A nanobody on a helix and loop of an eL8/eL30/eS12/Gadd45 domain

The target is a ribosomal protein eL8/eL30/eS12/Gadd45 domain-containing protein, and the binder is a nanobody. Both are numbered sequentially along the chains shown.

Target sequence: MTEDLRNALEEKKVILGSKRTLKYLKLGNVKKVIISSNAPESVKKDVEHYTKLTGIELETFDGTSKQLGIFCGKPFSISALAVVSK

Starting nanobody sequence: QVKLEESGGGSVQTGGSLRLTCAASGRTSSIIWMGWFRQAPGKEREFVSGINSLYGIPGYADSVKGRFTISRDNAKNTVDLQMNSLKPEDTAIYYCAAVLRSSGSSSNAFPFYWGQGTQVTVSS

Predicted structure:
């Protein structure tokens, strides 16, 4: 997971944020979704719903939203992100 | 306790380049993120770029992607911000910032340590 996300970030194939992730899921351009371990329940439910409907892979990051933000080089919490195909 | 010292600010013309350096001293082993914010007169301080300390993964604000590059020197506890293709709207005081690992913190707030700031002026 860590190396896959790192590679996707270097390739600029990552959409950050729960609202943007859900938007891209509905548009169908998503390869994988990653959520933080402490993502809000509403975010978890929505992401689980749409990833099941579309067959898109869902993974949980081993860390909090704060740690996921720091991992992505951002100084704010990130609860969900999407790895996009192109 | 961490101390951050910026250098490299100055004046350039539109299209020019500058390189900022931030040097950290003190309890640097606790740093989990270092980066840059900027503040133009009359505006709020805004994120520019940052880098996580463990893996060196960079992050950028949309307004600077493709023009700015952040890097970390593994030996020196420094981060550099290479600023290319500068525009008048990049004019601001640039502040180095660090986030430290804190035990027991569950807040979604990011307690930052700040440098003194360095002026960058881009003229047309």
């Amino acid at each position: 997971m860590t190396e896959d996300l790192r590679n996707a970030l270097e390739e600029k194939k990552v959409i950050l944020g729960s609202k943007r992730t859900l938007k891209y899921l509905k548009l169908g351009n998503v390869k994988k979704v990653i959520i933080s371990s402490n993502a809000p329940e509403s975010v978890k439910k929505d992401v689980e719903h749409y990833t099941k409907l579309t067959g898109i892979e869902l993974e949980t990051f081993d860390g909090t939203s704060k740690q996921l933000g720091i991992f992505c080089g951002k100084p704010f919490s990130i609860s969900a992100l999407a790895v996009v195909s192109k | 306790q961490v101390k951050l010292e910026e250098s490299g600010g100055g004046s350039v013309q539109t299209g020019g380049s500058l390189r900022l350096t931030c040097a950290a001293s003190g309890r640097t082993s606790s740093i989990i993120w270092m980066g840059w914010f900027r503040q133009a007169p009359g505006k709020e301080r805004e994120f520019v770029s940052g880098i996580n300390s463990l893996y060196g993964i960079p992050g950028y604000a949309d307004s600077v992607k493709g023009r700015f590059t952040i890097s970390r020197d593994n030996a020196k506890n420094t981060v550099d911000l290479q600023m290319n293709s500068l525009k008048p709207e990049d004019t601001a005081i640039y502040y180095c910032a660090a986030v430290l690992r804190s035990s027991g913190s569950s807040s979604n707030a990011f307690p930052f340590y700040w440098g003194q700031g360095t002026q960058v002026t881009v003229s047309s």

The structures and the binding effects described here are all computed; none has been measured. In the model, the nanobody sits on two target helices, one near Thr2 and Arg6 and one running from Lys66 to Cys72, and on the loop that follows, Gly73 to Ser77. The surface is largely greasy (Ile70, Phe71, Pro75, Phe76), with positive charge at Arg6, Lys66 and Lys74. From the binder, Ile32 and Trp33 in CDR1 meet Ile70, and Trp33 also reaches Gly73 and Pro75. In CDR2, Asn52 bonds through its side chain to the backbone of Phe71, while Tyr55 and Ile57 cover the Phe71 side of the site. Phe110 and Phe112 in CDR3 lie against Pro75, joined by framework residues Phe37 and Phe47, and the backbone of Tyr60 hydrogen-bonds to Lys74. Each trial below is made on the working design, the best so far, which at first is the starting nanobody.

Trial 1 is Y55D. Tyr55, in CDR2, rests on the target's Thr2 and Phe71. Computed for Y55D: much weaker binding to the target. The model gives no reliable placement for Asp55, so its contacts stay unknown. A likely reason is that a small, charged side chain cannot replace an aromatic ring against Phe71. The working design keeps Tyr55.

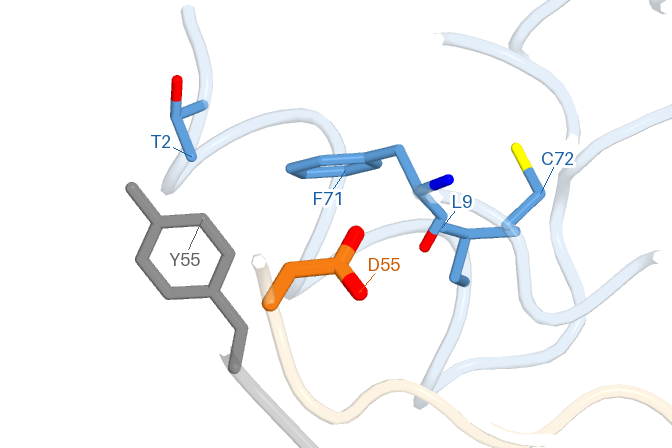
Close-up of Y55D laid onto the earlier design's pose, with the old side chain in gray, the new one in orange and target residues Thr2, Leu9, Phe71 and Cys72 in blue. These views use one predicted model apiece and draw its polar contacts as dashes; the description keeps to bonds found in a majority of the models.

Trial 2 is F110W + F112Y, two aromatic-for-aromatic exchanges in CDR3. Phe110 spans Lys66, Ile70, Pro75, Phe76 and Ser77 of the target; Phe112 touches Pro75. Where F110W + F112Y is made, this binder's predicted affinity slips, plainly though not drastically. Neither new ring is placed with confidence. The pocket may have little room for a larger indole or little use for an added hydroxyl, but the pair cannot be separated. Both phenylalanines stay.

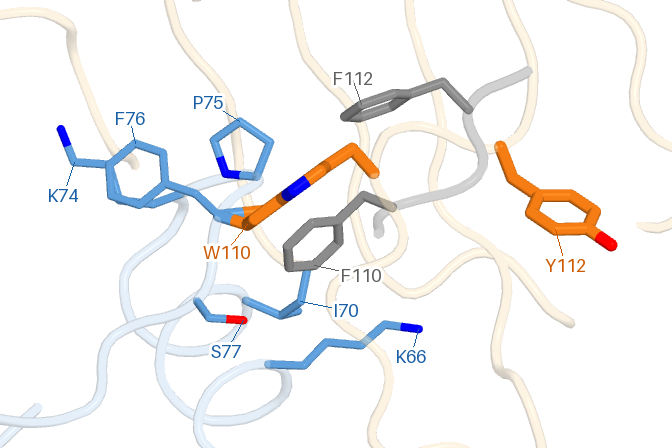
Close-up of F110W + F112Y, with target residues Lys66, Ile70, Lys74, Pro75, Phe76 and Ser77.

Trial 3 is Y55A + F112G. It trims both the Tyr55 ring on Thr2 and Phe71 and the Phe112 ring on Pro75. For binding to the target, Y55A + F112G is predicted to be strongly detrimental. No dependable pose shows what remains around Ala55 and Gly112. Losing two aromatic surfaces at once probably leaves greasy target surface uncovered, though the share owed to each is unknown. The working design is unchanged.

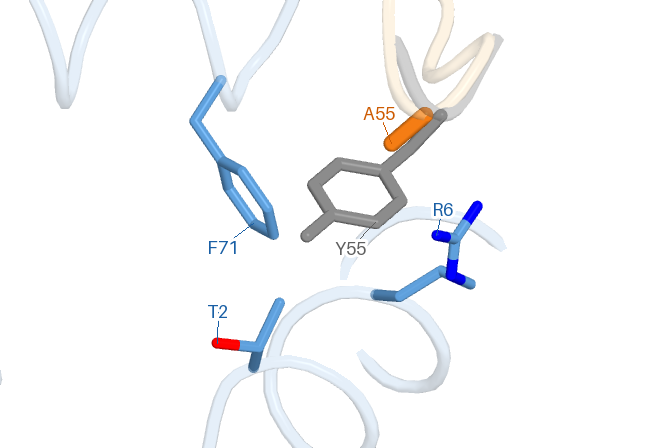
Close-up of Y55A, with target residues Thr2, Arg6 and Phe71.

Trial 4 is Y55Q + I57W + F110M. Besides the contacts of Tyr55 and Phe110 already described, it alters Ile57, a CDR2 residue that touches Arg6, Phe71 and Cys72. Computed Y55Q + I57W + F110M against the working design: the outcome is strongly negative for binding. The new contacts cannot be read with confidence. Two aromatic rings are lost and a bulky one is added where a mid-sized side chain sat, so the substitutions may simply fit the surface less well; which matters most is open. None is kept.

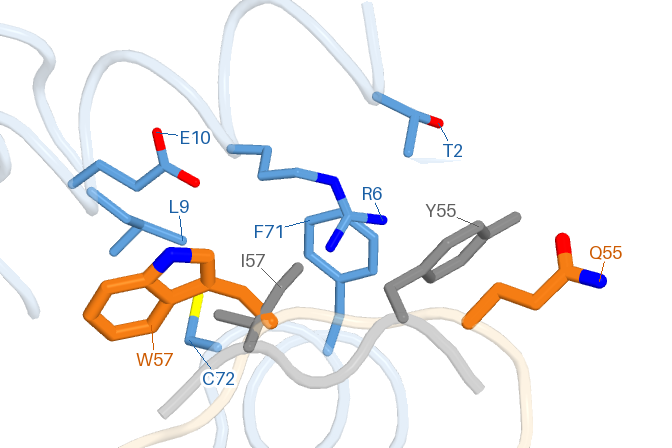
Close-up of I57W and Y55Q, with target residues Thr2, Arg6, Leu9, Glu10, Phe71 and Cys72.

Trial 5 is W33V, alone. Trp33, in CDR1, covers Ile70, Gly73 and Pro75, and its side chain hydrogen-bonds to the backbone of Gly73. Computed for W33V: much weaker binding to the target. Val33 has no trustworthy modelled position, but valine is far smaller and cannot form a side-chain hydrogen bond, which probably accounts for the loss. Trp33 stays.

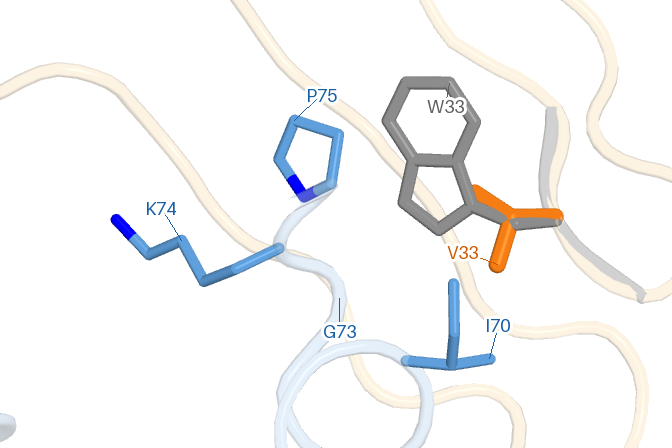
Close-up of W33V laid onto the earlier design's pose, with target residues Ile70, Gly73, Lys74 and Pro75.

Trial 6 is G59Y. Gly59, at the end of CDR2, only grazes Cys72, Gly73 and Lys74. Where G59Y is made, this binder's predicted affinity slips a long way. The placement of Tyr59 is uncertain. The likely problem is bulk: glycine lets the two chains come close here, and a large ring may push them apart. Gly59 stays.

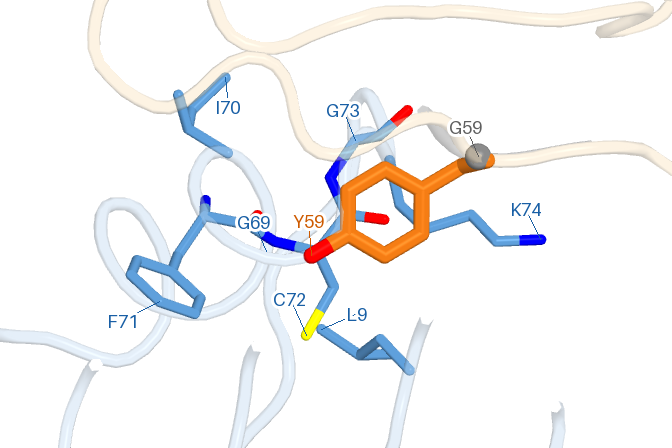
Close-up of G59Y laid onto the earlier design's pose, with target residues Leu9, Gly69, Ile70, Phe71, Cys72, Gly73 and Lys74.

Trial 7 is Y55K + S107T + F110Y. Tyr55 and Phe110 have the contacts given above, and Ser107 in CDR3 lies at the edge of Lys66. For binding to the target, Y55K + S107T + F110Y is predicted to be strongly detrimental. The model does not settle where the new side chains go. Exchanging the Tyr55 ring for a charged chain is a plausible cause, but the other two substitutions may contribute. The working design stands.

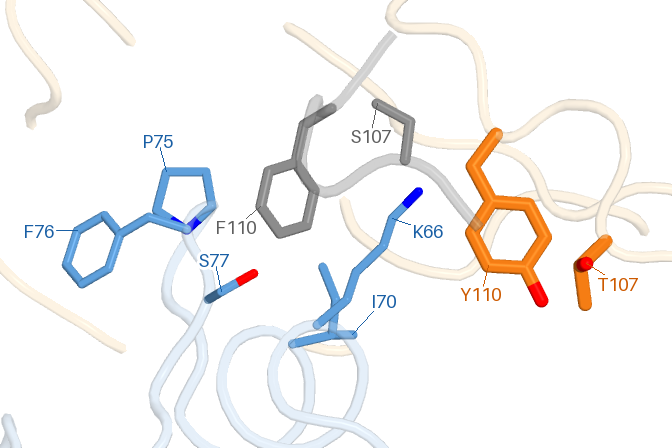
Close-up of F110Y and S107T laid onto the earlier design's pose, with target residues Lys66, Ile70, Pro75, Phe76 and Ser77.

Trial 8 is Y55T + I57L + S107E. It changes the two CDR2 residues that share Phe71 and puts a negative charge beside the target's positive Lys66. Computed Y55T + I57L + S107E against the working design: the outcome is strongly negative for binding. No new contact can be assigned with confidence. Whatever attraction Glu107 might offer Lys66, it does not appear to offset the rest, perhaps because threonine lacks tyrosine's ring. All three original residues stay.

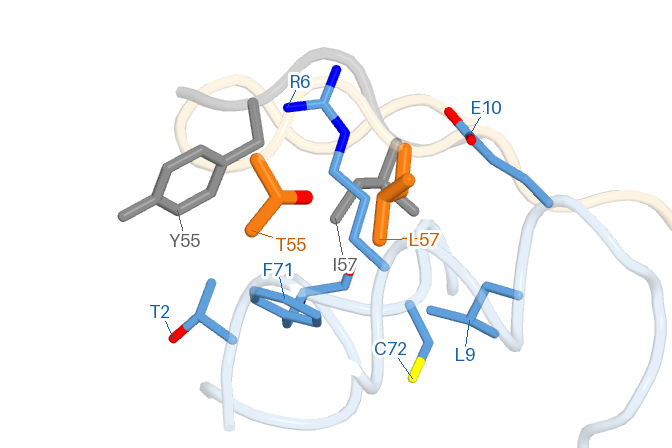
Close-up of I57L and Y55T laid onto the earlier design's pose, with target residues Thr2, Arg6, Leu9, Glu10, Phe71 and Cys72.

Trial 9 is G50R + I51K + Y55F. Gly50 and Ile51 sit at the fringe of Gly73, while Y55F keeps the ring on Thr2 and Phe71 and removes only its hydroxyl. Computed for G50R + I51K + Y55F: much weaker binding to the target. The resulting pose is not reliable. Two long, positive side chains close to a site that already contains Lys74 are a reasonable suspect, but the cost of the missing hydroxyl cannot be judged separately. Nothing is carried forward.

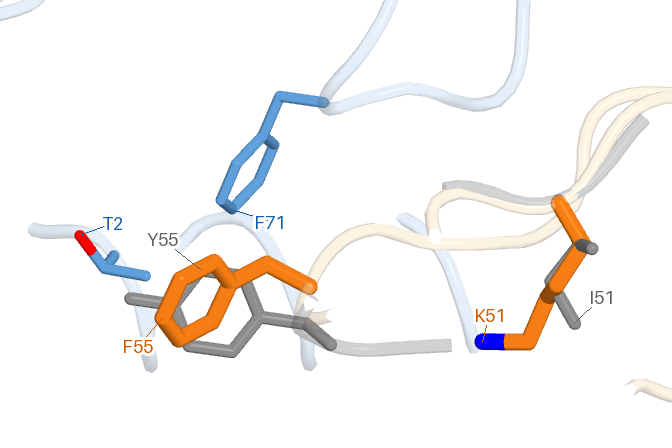
Close-up of Y55F and I51K laid onto the earlier design's pose, with target residues Thr2 and Phe71.

Trial 10 is I32V, which shortens a CDR1 side chain resting on Ile70. Where I32V is made, this binder's predicted affinity climbs. Val32 still touches Ile70, and Trp33 next to it now also reaches Lys74. The slimmer side chain may let the neighbouring tryptophan settle more closely. Val32 joins the working design.

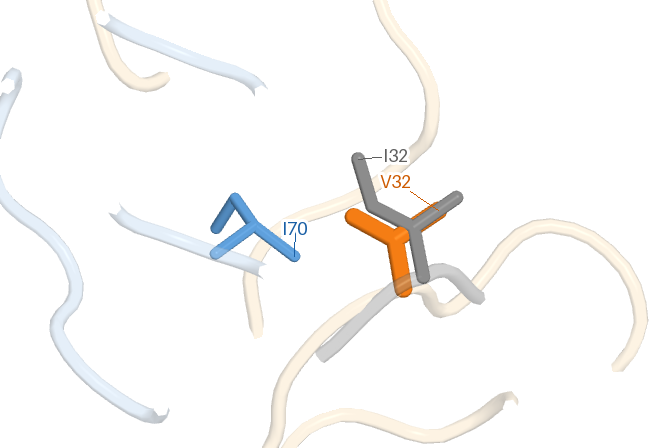
Close-up of I32V, with target residue Ile70.

Trial 11 is S53T + G104F + A109H. None of the three original residues, one in CDR2 and two in CDR3, has a steady target contact. For binding to the target, S53T + G104F + A109H is predicted to be beneficial. Phe104 now covers Gln67 and Ile70, His109 just reaches Lys66, and Thr53 remains without steady contact. Elsewhere, Tyr55 adds Arg6 and the backbone of Ser103 hydrogen-bonds to Lys66, while Trp33 gives up Lys74. New aromatic surface on Ile70 is the most visible gain, but the three cannot be ranked. All are kept.

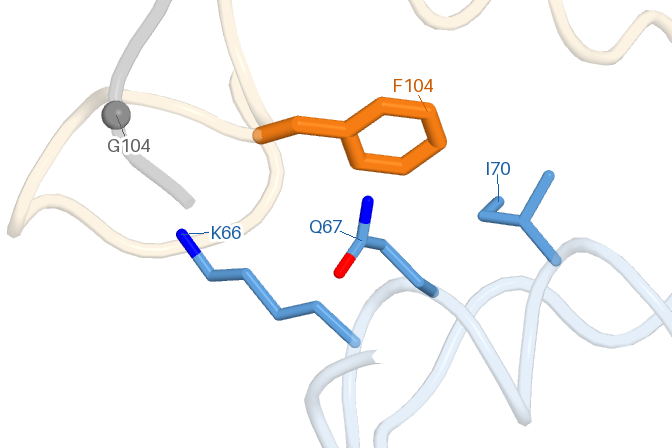
Close-up of G104F with the old binder laid onto the new pose, and target residues Lys66, Gln67 and Ile70.

Trial 12 is S105Y + N108K, both in CDR3. Ser105 has no steady target contact, and Asn108 only brushes Lys66. Computed S105Y + N108K against the working design: the outcome is positive for binding. Tyr105 still finds no steady partner, whereas residue 108 now hydrogen-bonds to Lys66 through its backbone. Because that bond does not use the lysine side chain, a shift in the loop is a likelier source of it than the new charge. Both substitutions are kept.

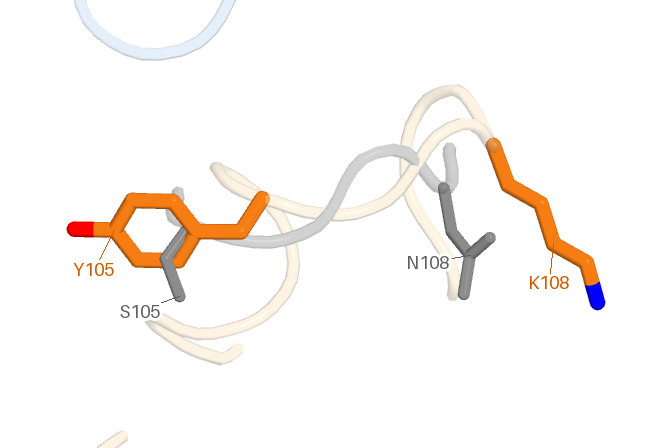
Close-up of N108K and S105Y, with no target residue close enough to be drawn.

Trial 13 is V99I. Val99, at the start of CDR3, touches Ile70. Computed for V99I: tighter binding to the target. Ile99 holds Ile70 and adds Pro75, although the backbone bond from Lys108 to Lys66 disappears. One extra carbon on a greasy side chain plausibly fills more of the space between these two target residues. Ile99 is kept.

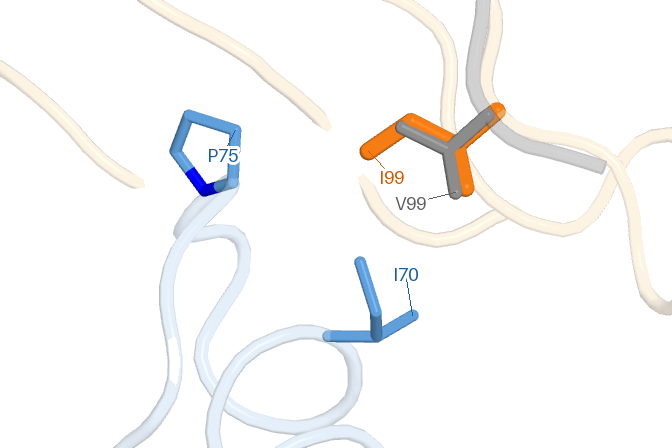
Close-up of V99I, with target residues Ile70 and Pro75.

Trial 14 is V32I + F104P. It restores the original isoleucine on Ile70 and replaces Phe104, which by now covers Lys66, Gln67 and Ile70. Where V32I + F104P is made, this binder's predicted affinity slips. Ile32 still meets Ile70, but Pro104 has no steady contact, and the backbone bond from Ser103 to Lys66 is gone. The missing aromatic surface is a likely contributor, though the two changes are not tested apart. Val32 and Phe104 stay.

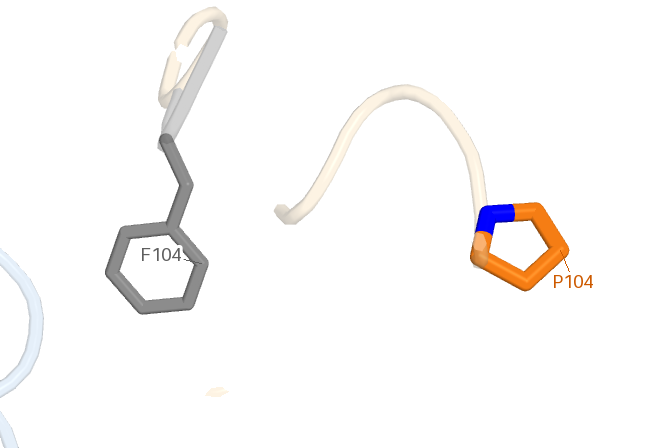
Close-up of F104P with the old binder laid onto the new pose, and no target residue close enough to be drawn.

Trial 15 is I57L + S106E. Ile57 now touches Arg6, Leu9, Phe71 and Cys72, and the backbone of Ser106 hydrogen-bonds to Lys66. For binding to the target, I57L + S106E is predicted to be strongly detrimental. Leu57 keeps Arg6 and Phe71 but exchanges Leu9 and Cys72 for Glu10, while Glu106 retains the backbone bond. Leucine's different branching may suit this greasy patch less well, yet so modest a change in contacts hardly explains so large a drop. Ile57 and Ser106 stay.

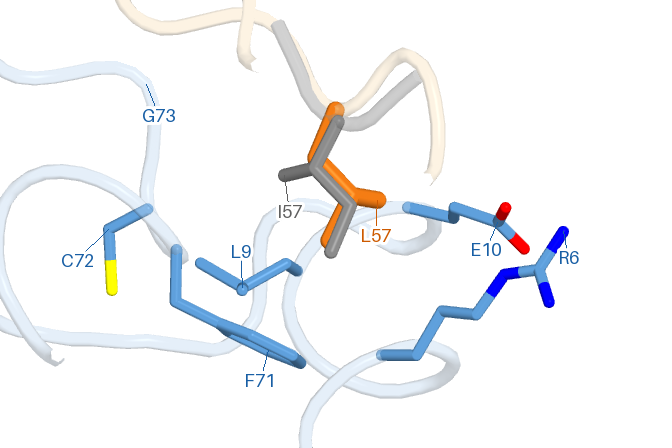
Close-up of I57L, with target residues Arg6, Leu9, Glu10, Phe71, Cys72 and Gly73.

Trial 16 is P111N. Pro111 lies between Phe110 and Phe112 and has no steady target contact of its own. Computed P111N against the working design: the outcome is positive for binding. Asn111 makes no steady contact either, so the contacts do not explain the gain. Replacing a rigid proline may let the loop adjust, but that is only a guess. Asn111 is kept.

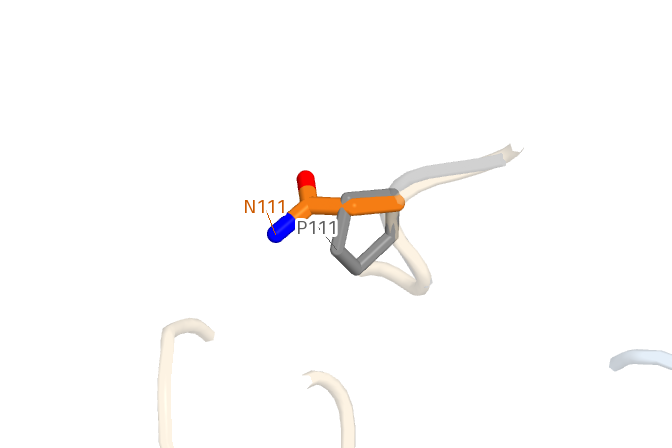
Close-up of P111N, with no target residue close enough to be drawn.

The best design overall is therefore the one that leaves trial 16, carrying I32V, S53T, V99I, G104F, S105Y, N108K, A109H and P111N. Its predicted binding is far better than that of the starting nanobody, and its modelled interface is confident.

Final nanobody sequence: QVKLEESGGGSVQTGGSLRLTCAASGRTSSIVWMGWFRQAPGKEREFVSGINTLYGIPGYADSVKGRFTISRDNAKNTVDLQMNSLKPEDTAIYYCAAILRSSFYSSKHFNFYWGQGTQVTVSS

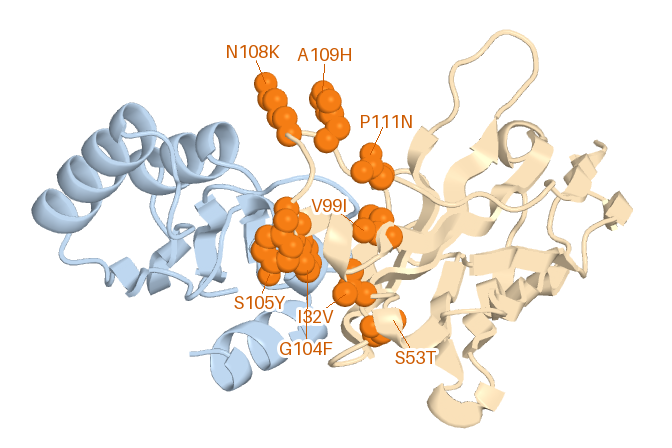
The whole final complex, with the target in pale blue, the binder in pale orange and the side chains that differ from the start as orange spheres.

What this target wants from a binder, as far as the predictions show, is a closely fitted greasy and aromatic surface. Trp33 is the clearest case: tested alone, its loss is costly, and it supplies both a broad ring system on Ile70, Gly73 and Pro75 and a side-chain bond to Gly73. The predictions favor tyrosine at 55, over Thr2, Arg6 and Phe71, since every trial that replaces it fares far worse, though only Y55D tests it alone. They favor isoleucine at 57 and phenylalanine at 110 and 112, with more doubt, because those positions change only in company. Small refinements in greasy side chains also count: valine at 32 and isoleucine at 99 are each favored when tested alone. An aromatic residue at 104 is favored over Ile70 and Gln67, again from combined changes. Around Lys66, the final model relies on backbone hydrogen bonds from Ser103, Ser107 and His109, so the shape of the CDR3 loop seems to matter there; the two trials that add a glutamate nearby both fare far worse, each alongside other changes. What to avoid is bulk at Gly59, a small side chain at 33, a charged one at 55 and, more tentatively, long positive chains at 50 and 51.